Interviewer: The target is a DUF3992 domain-containing protein from Bacillales: MAKLGSCCGSKTSVHDSVCQDVTLTDETPVIVWENSTPFSINGTILVENASSSTADVTLTVTSNPATPAIAAIAPGNSVSVTANNISDIQLAGEAAEVANVKISYSLNYNF

The starting antibody Fv, with its heavy chain (HC) and light chain (LC) each numbered sequentially, is: VH: EVQLVQSGAEVKKPGSSVKVSCKASGYTFRDYGISWVRQAPGQGLEWMGEIYLKTDATYYAQKFQGRVTITADESTSTAYMELSSLRSEDTAVYYCARNIKQGKKGTAYWGQGTLVTVSS VL: NFMLTQPHSVSESPGKTVTISCTRSSGKIRLYGVQWYQQRPGSAPTTVIYRYIDRPSGVPDRFSGSIDSSSNSASLTISGLKTEDEADYYCQSKDYSTKVRVFGGGTKLTVL

Structure prediction before any mutation:
Amino acid sequence: MAKLGSCCGSKTSVHDSVCQDVTLTDETPVIVWENSTPFSINGTILVENASSSTADVTLTVTSNPATPAIAAIAPGNSVSVTANNISDIQLAGEAAEVANVKISYSLNYNF
Amino acid sequence: EVQLVQSGAEVKKPGSSVKVSCKASGYTFRDYGISWVRQAPGQGLEWMGEIYLKTDATYYAQKFQGRVTITADESTSTAYMELSSLRSEDTAVYYCARNIKQGKKGTAYWGQGTLVTVSS
Amino acid sequence: NFMLTQPHSVSESPGKTVTISCTRSSGKIRLYGVQWYQQRPGSAPTTVIYRYIDRPSGVPDRFSGSIDSSSNSASLTISGLKTEDEADYYCQSKDYSTKVRVFGGGTKLTVL
């Protein structure tokens, strides 16, 4: 659920805040967000892998033209990543395992 | 220590079948997928297929569909690859390899390879 | 149902840097992990890069990986070349919808 009152206007940017639950049942990447605009988008991503999960979760944050930021998150742990020029945000689990994940991100659009 | 030990070299006639074994040790066998990869003399690597015991799933490259059968025996921690209707162009070194996991630091581990020679 | 294209061969002098490209013919390379394997003559392949940029334990940090979304390619870069780096190098990627894995054609690295 998005939090009310987390948006704070700026003269040169627009803020989006998203919080969603994701269940991962194999290693197939799930794109949770992708930039379809011509704008540069920066932000911070937080991933919480529930202690009930049996799999590590792989967070991949693709930035253009930079090398992707990749983080592996064990059950019960959380990781945050701040990146510039984000192209997409992906989550993946492991074959034949289950991961229950909460992902939150705050993105800034520069017009 | 993770090890994959394959069965010995084989010489086969065209039209016959070969079954190569791959015995795994040093890890929980059912937790990782096993791939089979071949390499003809002087050629590159060619993926044949893989098996995941946890989901009882097998996947094959289109080229080998219908001729290859990949199985595994959890009680012996051994994977098998059977290739039927052998032709001379099936002469190659056949490798088994343990697939990576996305969230684990580590790599594919490879068996030593099994030379299969198909000749008249 | 895709191809990975690599140069057939590359060569460079000891101490220099070489880059081996791996271009994916269809599907976005950034959505599929890319692994790099080294194979010395007469030996089984070994992993030098997985998931685009990660190095297994024991692989020197002079081996590095990268991607370029605009050319839909991944690259293996080897700096400070040593004669022991002379080998064949293969990239690999996966189609997660069909679960098929594909190797590139391989690149023979010669260290002069």

Designer: All structures and effects on binding discussed here are computed, not measured.

Interviewer: What does LC p.Gly33Phe, in CDR-L1, do?

Designer: The modelled interface improves greatly, and the mutation is carried forward. Glycine makes no lasting contact with the target, whereas the phenylalanine ring rests against target Thr58. Elsewhere, HC Lys104 settles against target Asp56, and LC Lys94 against target Glu27. The ring probably fills space that glycine, having no side chain, leaves empty.

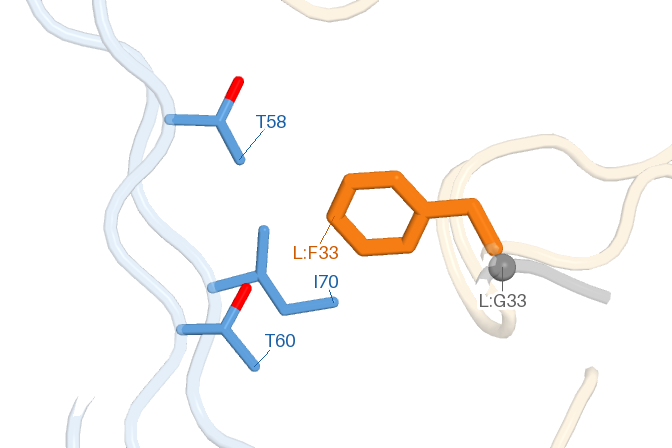
LC p.Gly33Phe beside target Thr58, Thr60 and Ile70, with the old residue in gray, the new in orange and target residues in blue. The close-ups each come from a single predicted structure, whose polar contacts are dashed; the description keeps to bonds found in a majority of the models.

Interviewer: And LC p.Leu31Arg, in the same loop?

Designer: It is predicted to be neutral, so the best design so far stands. Both side chains lie against target Ile31, and arginine adds a salt bridge to target Glu34. An exposed charge pair may only just repay the cost of shedding water.

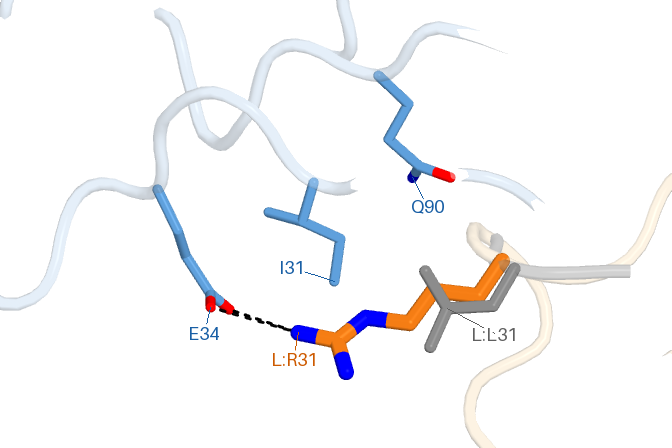
LC p.Leu31Arg with target Ile31, Glu34 and Gln90.

Interviewer: How does HC p.Asp31Asn/HC p.Gly103Thr/LC p.Tyr52Trp fare?

Designer: It comes out behind in the prediction and is dropped. HC position 31, in CDR-H1, only grazes target Glu97 either way. In CDR-H3, threonine keeps glycine's backbone hydrogen bond to target Glu94, adds a side-chain bond there, and meets target Asp56, Val57, Thr58 and Ala72. In CDR-L2, tryptophan covers target Thr60, Pro68 and Ile70, where tyrosine just brushed Ile70. However, LC Phe33 leaves target Thr58 and HC Lys104 loses its close fit with target Asp56. The added bulk may disturb existing contacts, though no single mutation can be blamed.

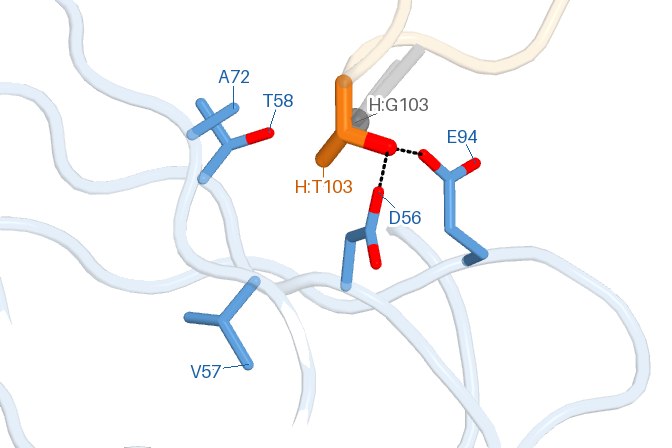
HC p.Gly103Thr with target Asp56, Val57, Thr58, Ala72 and Glu94.

Interviewer: What about LC p.Asp54Phe, in CDR-L2?

Designer: This variant is more likely to bind, by the model, and becomes the best design so far. Aspartate hardly reaches target Ile70, while phenylalanine spreads over Ile70, Ala71 and Ala72, a nonpolar stretch that should suit a ring better than a charge. The pose also shifts: HC Lys101 moves against target Glu97 and HC Gln102 against target Asp56 and Ala72. Meanwhile, HC Gly103 loses its backbone bond to target Glu94, and HC Lys104 parts from target Asp56.

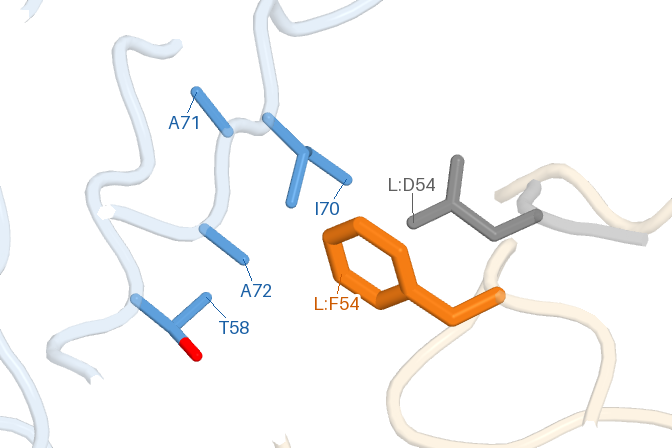
LC p.Asp54Phe with target Thr58, Ile70, Ala71 and Ala72.

Interviewer: On that background, what does LC p.Leu31Lys do?

Designer: The prediction is essentially unchanged, and leucine stays. Like arginine, lysine preserves the contact with target Ile31 and pairs with target Glu34. Adding a positive charge here does not seem to be enough by itself.

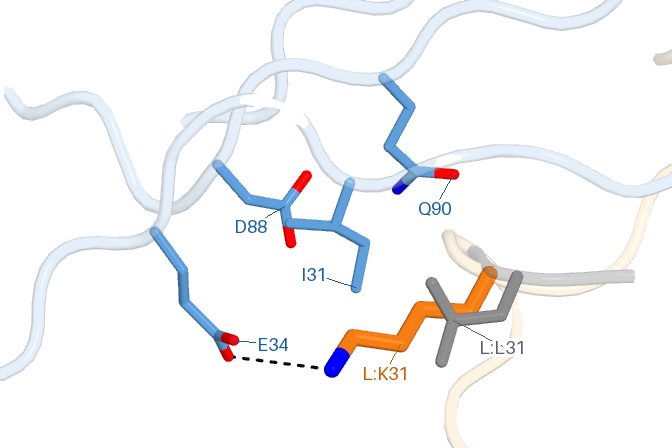
LC p.Leu31Lys with target Ile31, Glu34, Asp88 and Gln90.

Interviewer: And HC p.Gln102Arg, in CDR-H3?

Designer: It comes out level in the prediction and is not kept. Glutamine leans on target Asp56 and Ala72 and makes a backbone hydrogen bond to target Glu94. Arginine exchanges these for a salt bridge to Asp56, while LC Arg30 loses its bridge to target Glu34. Gains and losses plausibly cancel.

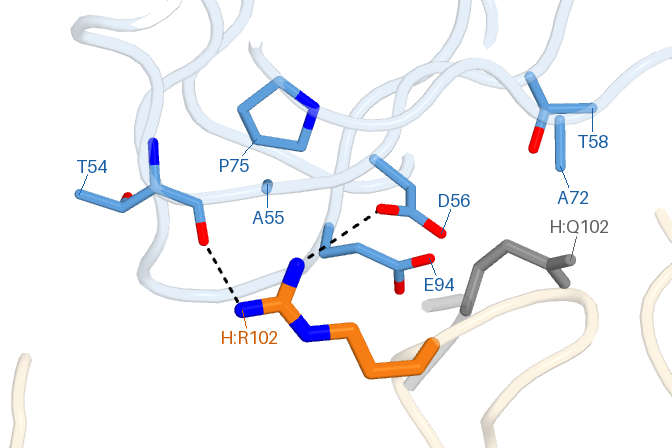
HC p.Gln102Arg with nearby target residues, including Asp56, Ala72 and Glu94.

Interviewer: What happens next door, with HC p.Gly103Ser?

Designer: The modelled interface is about as good as before, so glycine remains. In this pose, glycine has a backbone hydrogen bond to target Asp56. Serine sits against Asp56 and bonds to target Glu94 through backbone and side chain. That may be offset by the salt bridges lost from LC Arg30 to target Glu34 and from LC Arg51 to target Glu94.

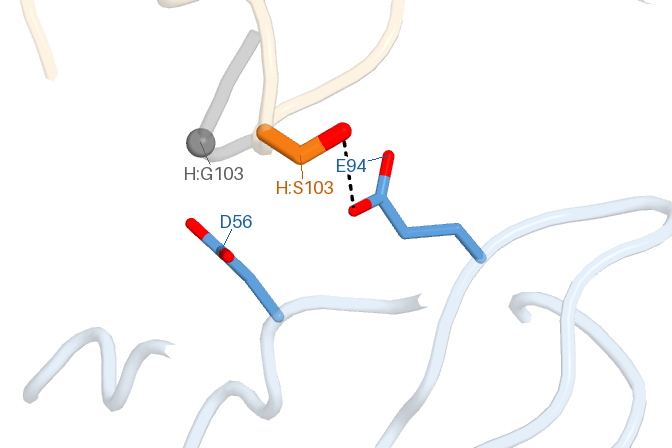
HC p.Gly103Ser with target Asp56 and Glu94.

Interviewer: HC p.Lys54Glu reverses a charge in CDR-H2. What follows?

Designer: It is predicted to be neutral and is not adopted. Glutamate still touches target Ala96, but lacks lysine's hydrogen bond to that backbone and its salt bridge to target Glu97. HC Thr55 also leaves Ala96, and LC Arg30 loses its bridge to target Glu34. The contacts do not explain why these losses are tolerated.

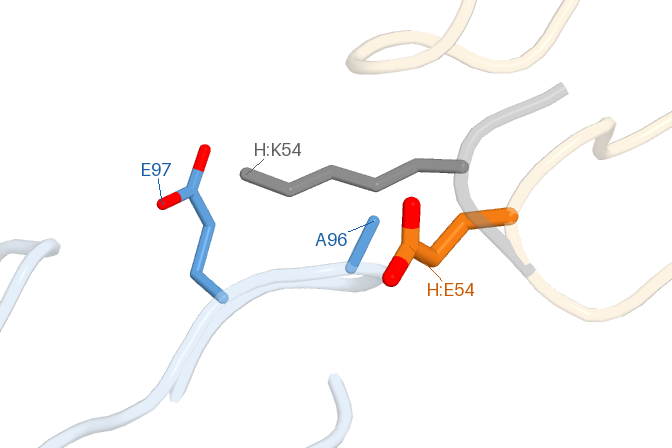
HC p.Lys54Glu with target Ala96 and Glu97.

Interviewer: How about LC p.Arg30Val/p.Leu31Arg/p.Tyr50His?

Designer: The combination is predicted to stabilize the complex, and all three mutations are carried forward. In CDR-L1, valine retains the contact with target Thr62 and the backbone bond to target Gln90, but gives up the salt bridges to target Glu34 and Asp88. LC Arg31 takes these over while still touching target Ile31. At framework position 50, histidine loses tyrosine's hydrogen bond to target Glu94 and finds no lasting partner. LC Arg31 may be more useful once its neighbor stops competing for the same acids, but no variant isolates the cause.

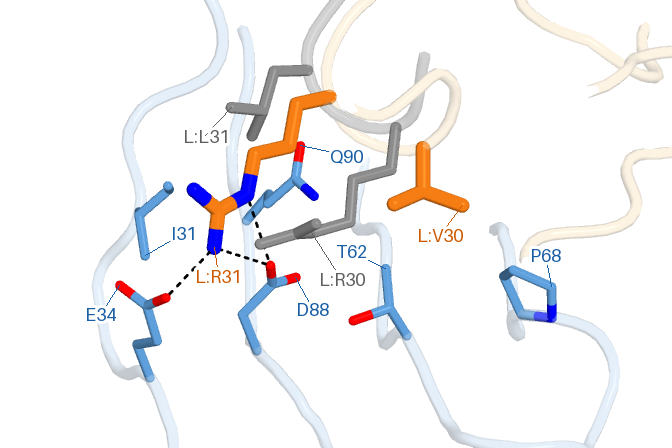
LC p.Arg30Val/p.Leu31Arg with target residues including Ile31, Glu34, Thr62, Asp88 and Gln90.

Interviewer: What comes of HC p.Lys101Arg/LC p.Val30His/LC p.Arg51Lys?

Designer: The modelled interface deteriorates, so the variant is set aside. In CDR-H3, arginine keeps the salt bridge to target Glu97 but no longer lies against Glu94. LC His30 keeps valine's contacts and adds a hydrogen bond to target Asp88. In CDR-L2, lysine still binds target Glu94 and the Gly93 backbone, but loses arginine's hydrogen bond and close fit with target Thr58. That loss could matter, although the mutations cannot be judged separately.

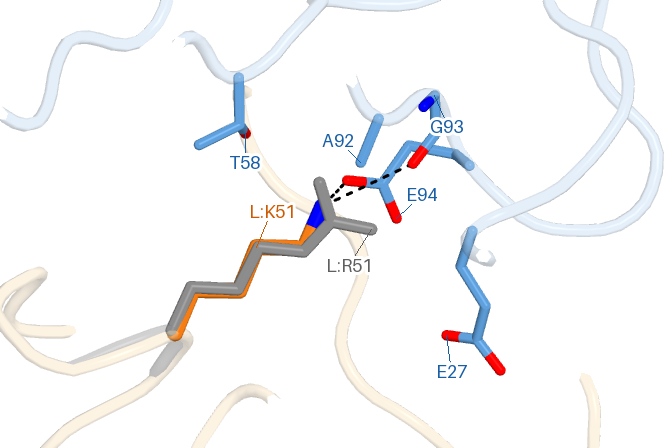
LC p.Arg51Lys with target Glu27, Thr58, Ala92, Gly93 and Glu94.

Interviewer: And HC p.Gly106Ala, in CDR-H3?

Designer: It is about equally likely to bind, by the model, and glycine is retained. Neither residue holds a contact with the target, so the extra methyl group appears to be simply tolerated.

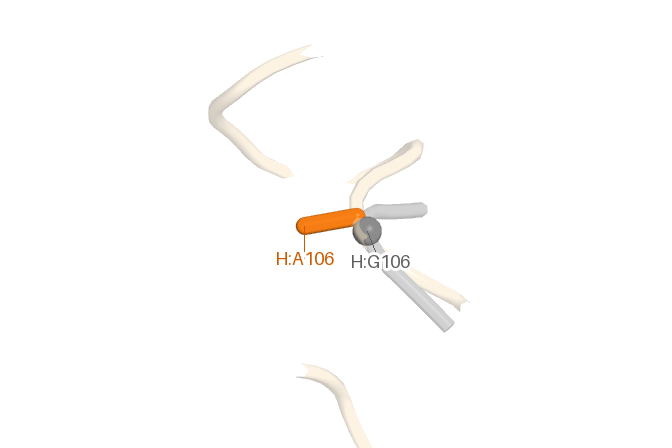
HC p.Gly106Ala, with no target residue close enough to be drawn.

Interviewer: What does LC p.Phe54Val do?

Designer: It is predicted to be strongly deleterious and is discarded. Valine only skims target Ile70, where the ring covered Ile70, Ala71 and Ala72. LC Phe33 also loses target Thr58, and HC Lys54 swaps its bond to the target Ala96 backbone for a salt bridge to Glu97. Being nonpolar is apparently insufficient at LC position 54 without the reach to span the patch.

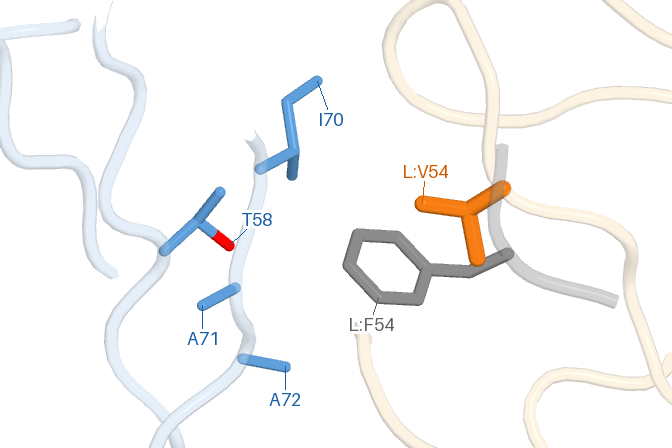
LC p.Phe54Val with target Thr58, Ile70, Ala71 and Ala72.

Interviewer: And LC p.Phe54Tyr?

Designer: That ties with the best design so far in the prediction, so phenylalanine stays. Tyrosine lies over target Ile70 and Ala72, trading the Ala71 contact for a hydrogen bond to the Ala72 backbone. Taken with aspartate and valine, this suggests that the broad aromatic ring is what counts.

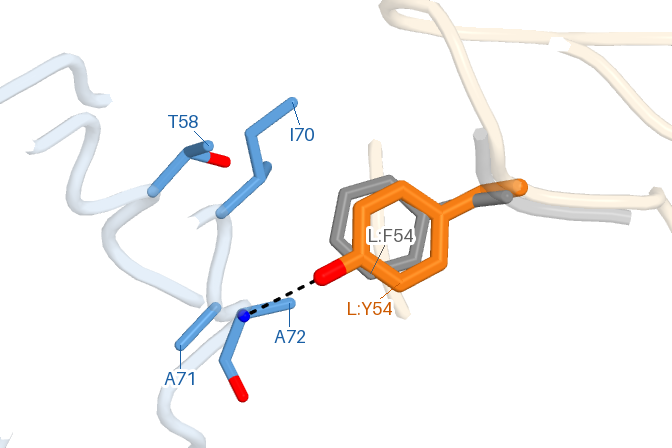
LC p.Phe54Tyr with target Thr58, Ile70, Ala71 and Ala72.

Interviewer: How does LC p.Phe33Asn compare?

Designer: It falls far behind in the prediction and is not kept. Phenylalanine by now nestles among target Pro29, Thr58 and Ala92, whereas asparagine merely grazes target Glu27. LC Lys94 also loses its close fit with Glu27. LC Arg31 gains contact with target Gln90, and HC Glu50 no longer sits near the like charge of Glu27, but these evidently do not compensate. As with glycine, a small residue probably leaves the space unfilled.

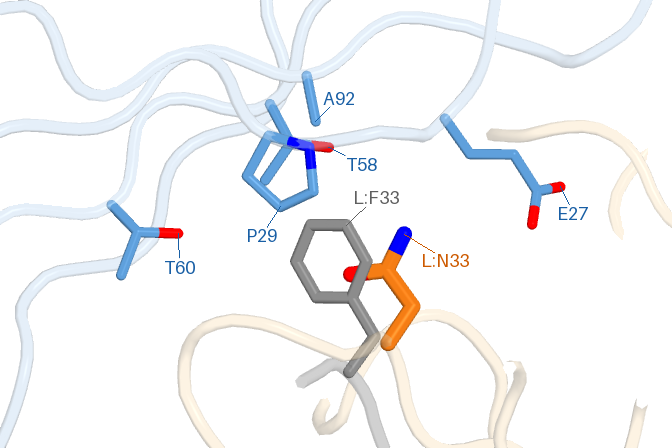
LC p.Phe33Asn with target Glu27, Pro29, Thr58, Thr60 and Ala92.

Interviewer: What about HC p.Lys101Gly/HC p.Gln102Arg/LC p.Arg31Leu?

Designer: This variant is less likely to bind, by the model, and is dropped. HC Gly101 scarcely reaches target Glu94 and loses lysine's salt bridge to Glu97. HC Arg102 picks up that bridge and keeps the backbone bond to Glu94, but leaves target Asp56 and Ala72. LC Leu31 still meets target Ile31 but cannot pair with Glu34 or Asp88, and LC Arg51 fits less closely against target Thr58. With valine at LC position 30, neither neighbor now offers those acids a charge, which may contribute.

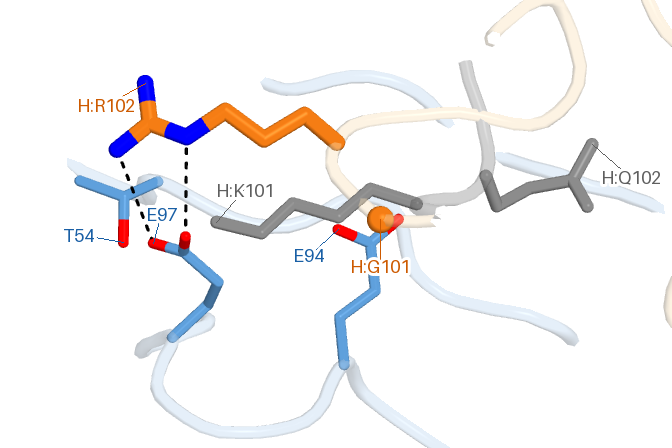
HC p.Lys101Gly/p.Gln102Arg with target Thr54, Glu94 and Glu97, the old binder laid onto the new pose.

Interviewer: And HC p.Gln102Leu/LC p.Phe33Tyr/LC p.Arg51Gln?

Designer: It is predicted to destabilize the complex severely, so the best design so far stands. HC Leu102 keeps target Ala72 and the backbone bond to Glu94, exchanging Asp56 for Thr58. LC Tyr33 holds target Thr58 and Ala92 but loses Pro29. LC Gln51 only brushes target Thr58, giving up arginine's hydrogen bonds to Thr58 and Gly93 and its salt bridge to Glu94. LC Arg101 also loses its bridge to target Glu27. Removing the LC Arg51 network is a plausible cause, but the other mutations may share in it.

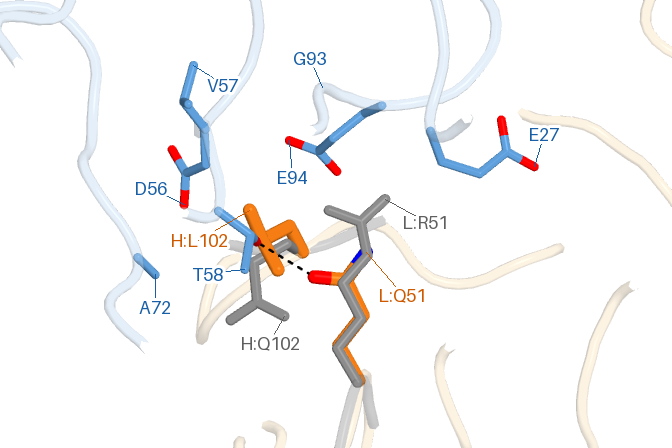
HC p.Gln102Leu/LC p.Arg51Gln with target residues including Asp56, Thr58, Ala72, Gly93 and Glu94.

Interviewer: Which design is best overall?

Designer: The one carrying LC p.Arg30Val/p.Leu31Arg/p.Gly33Phe/p.Tyr50His/p.Asp54Phe, with HC unchanged. It comes out far ahead of the start in the prediction, with a confidently modelled interface. Its sequence is: VH: EVQLVQSGAEVKKPGSSVKVSCKASGYTFRDYGISWVRQAPGQGLEWMGEIYLKTDATYYAQKFQGRVTITADESTSTAYMELSSLRSEDTAVYYCARNIKQGKKGTAYWGQGTLVTVSS VL: NFMLTQPHSVSESPGKTVTISCTRSSGKIVRYFVQWYQQRPGSAPTTVIHRYIFRPSGVPDRFSGSIDSSSNSASLTISGLKTEDEADYYCQSKDYSTKVRVFGGGTKLTVL

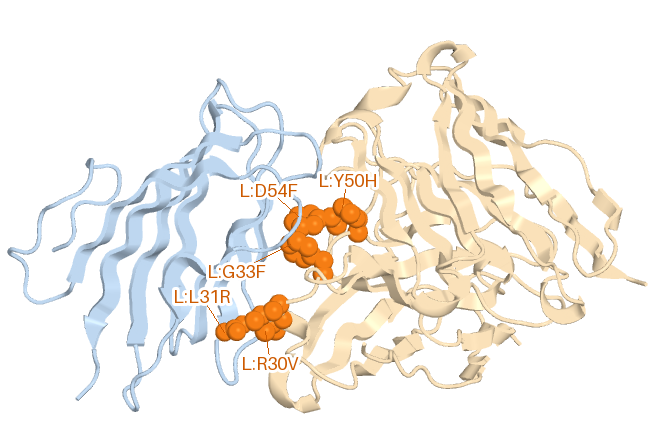
The whole final complex, with the target in pale blue, the binder in pale orange and side chains that differ from the start as orange spheres.

Interviewer: So what does this target want from a binder?

Designer: Most clearly, the predictions favor aromatic rings at two LC positions: phenylalanine at 33, against target Pro29, Thr58 and Ala92, and phenylalanine or tyrosine at 54, across target Ile70 to Ala72.

Around these, the favored design meets the target's acids with positive side chains. LC Arg31, beside the small LC Val30, pairs with target Glu34 and Asp88. LC Arg51 ties together target Thr58, Gly93 and Glu94, and HC Lys101 pairs with target Glu97. Support for these comes from combined mutations, so it is less certain. In CDR-L3, LC Lys94, Tyr96, Lys99 and Arg101 engage the target loop from Asp26 to Pro29, though no variant tests them.

The predictions argue against small side chains in place of either ring, and against combinations that strip the acids of their partners or add bulk at both HC position 103 and LC position 52. An extra salt bridge or hydrogen bond alone brings no predicted gain in these variants, so weigh each new contact against those it displaces.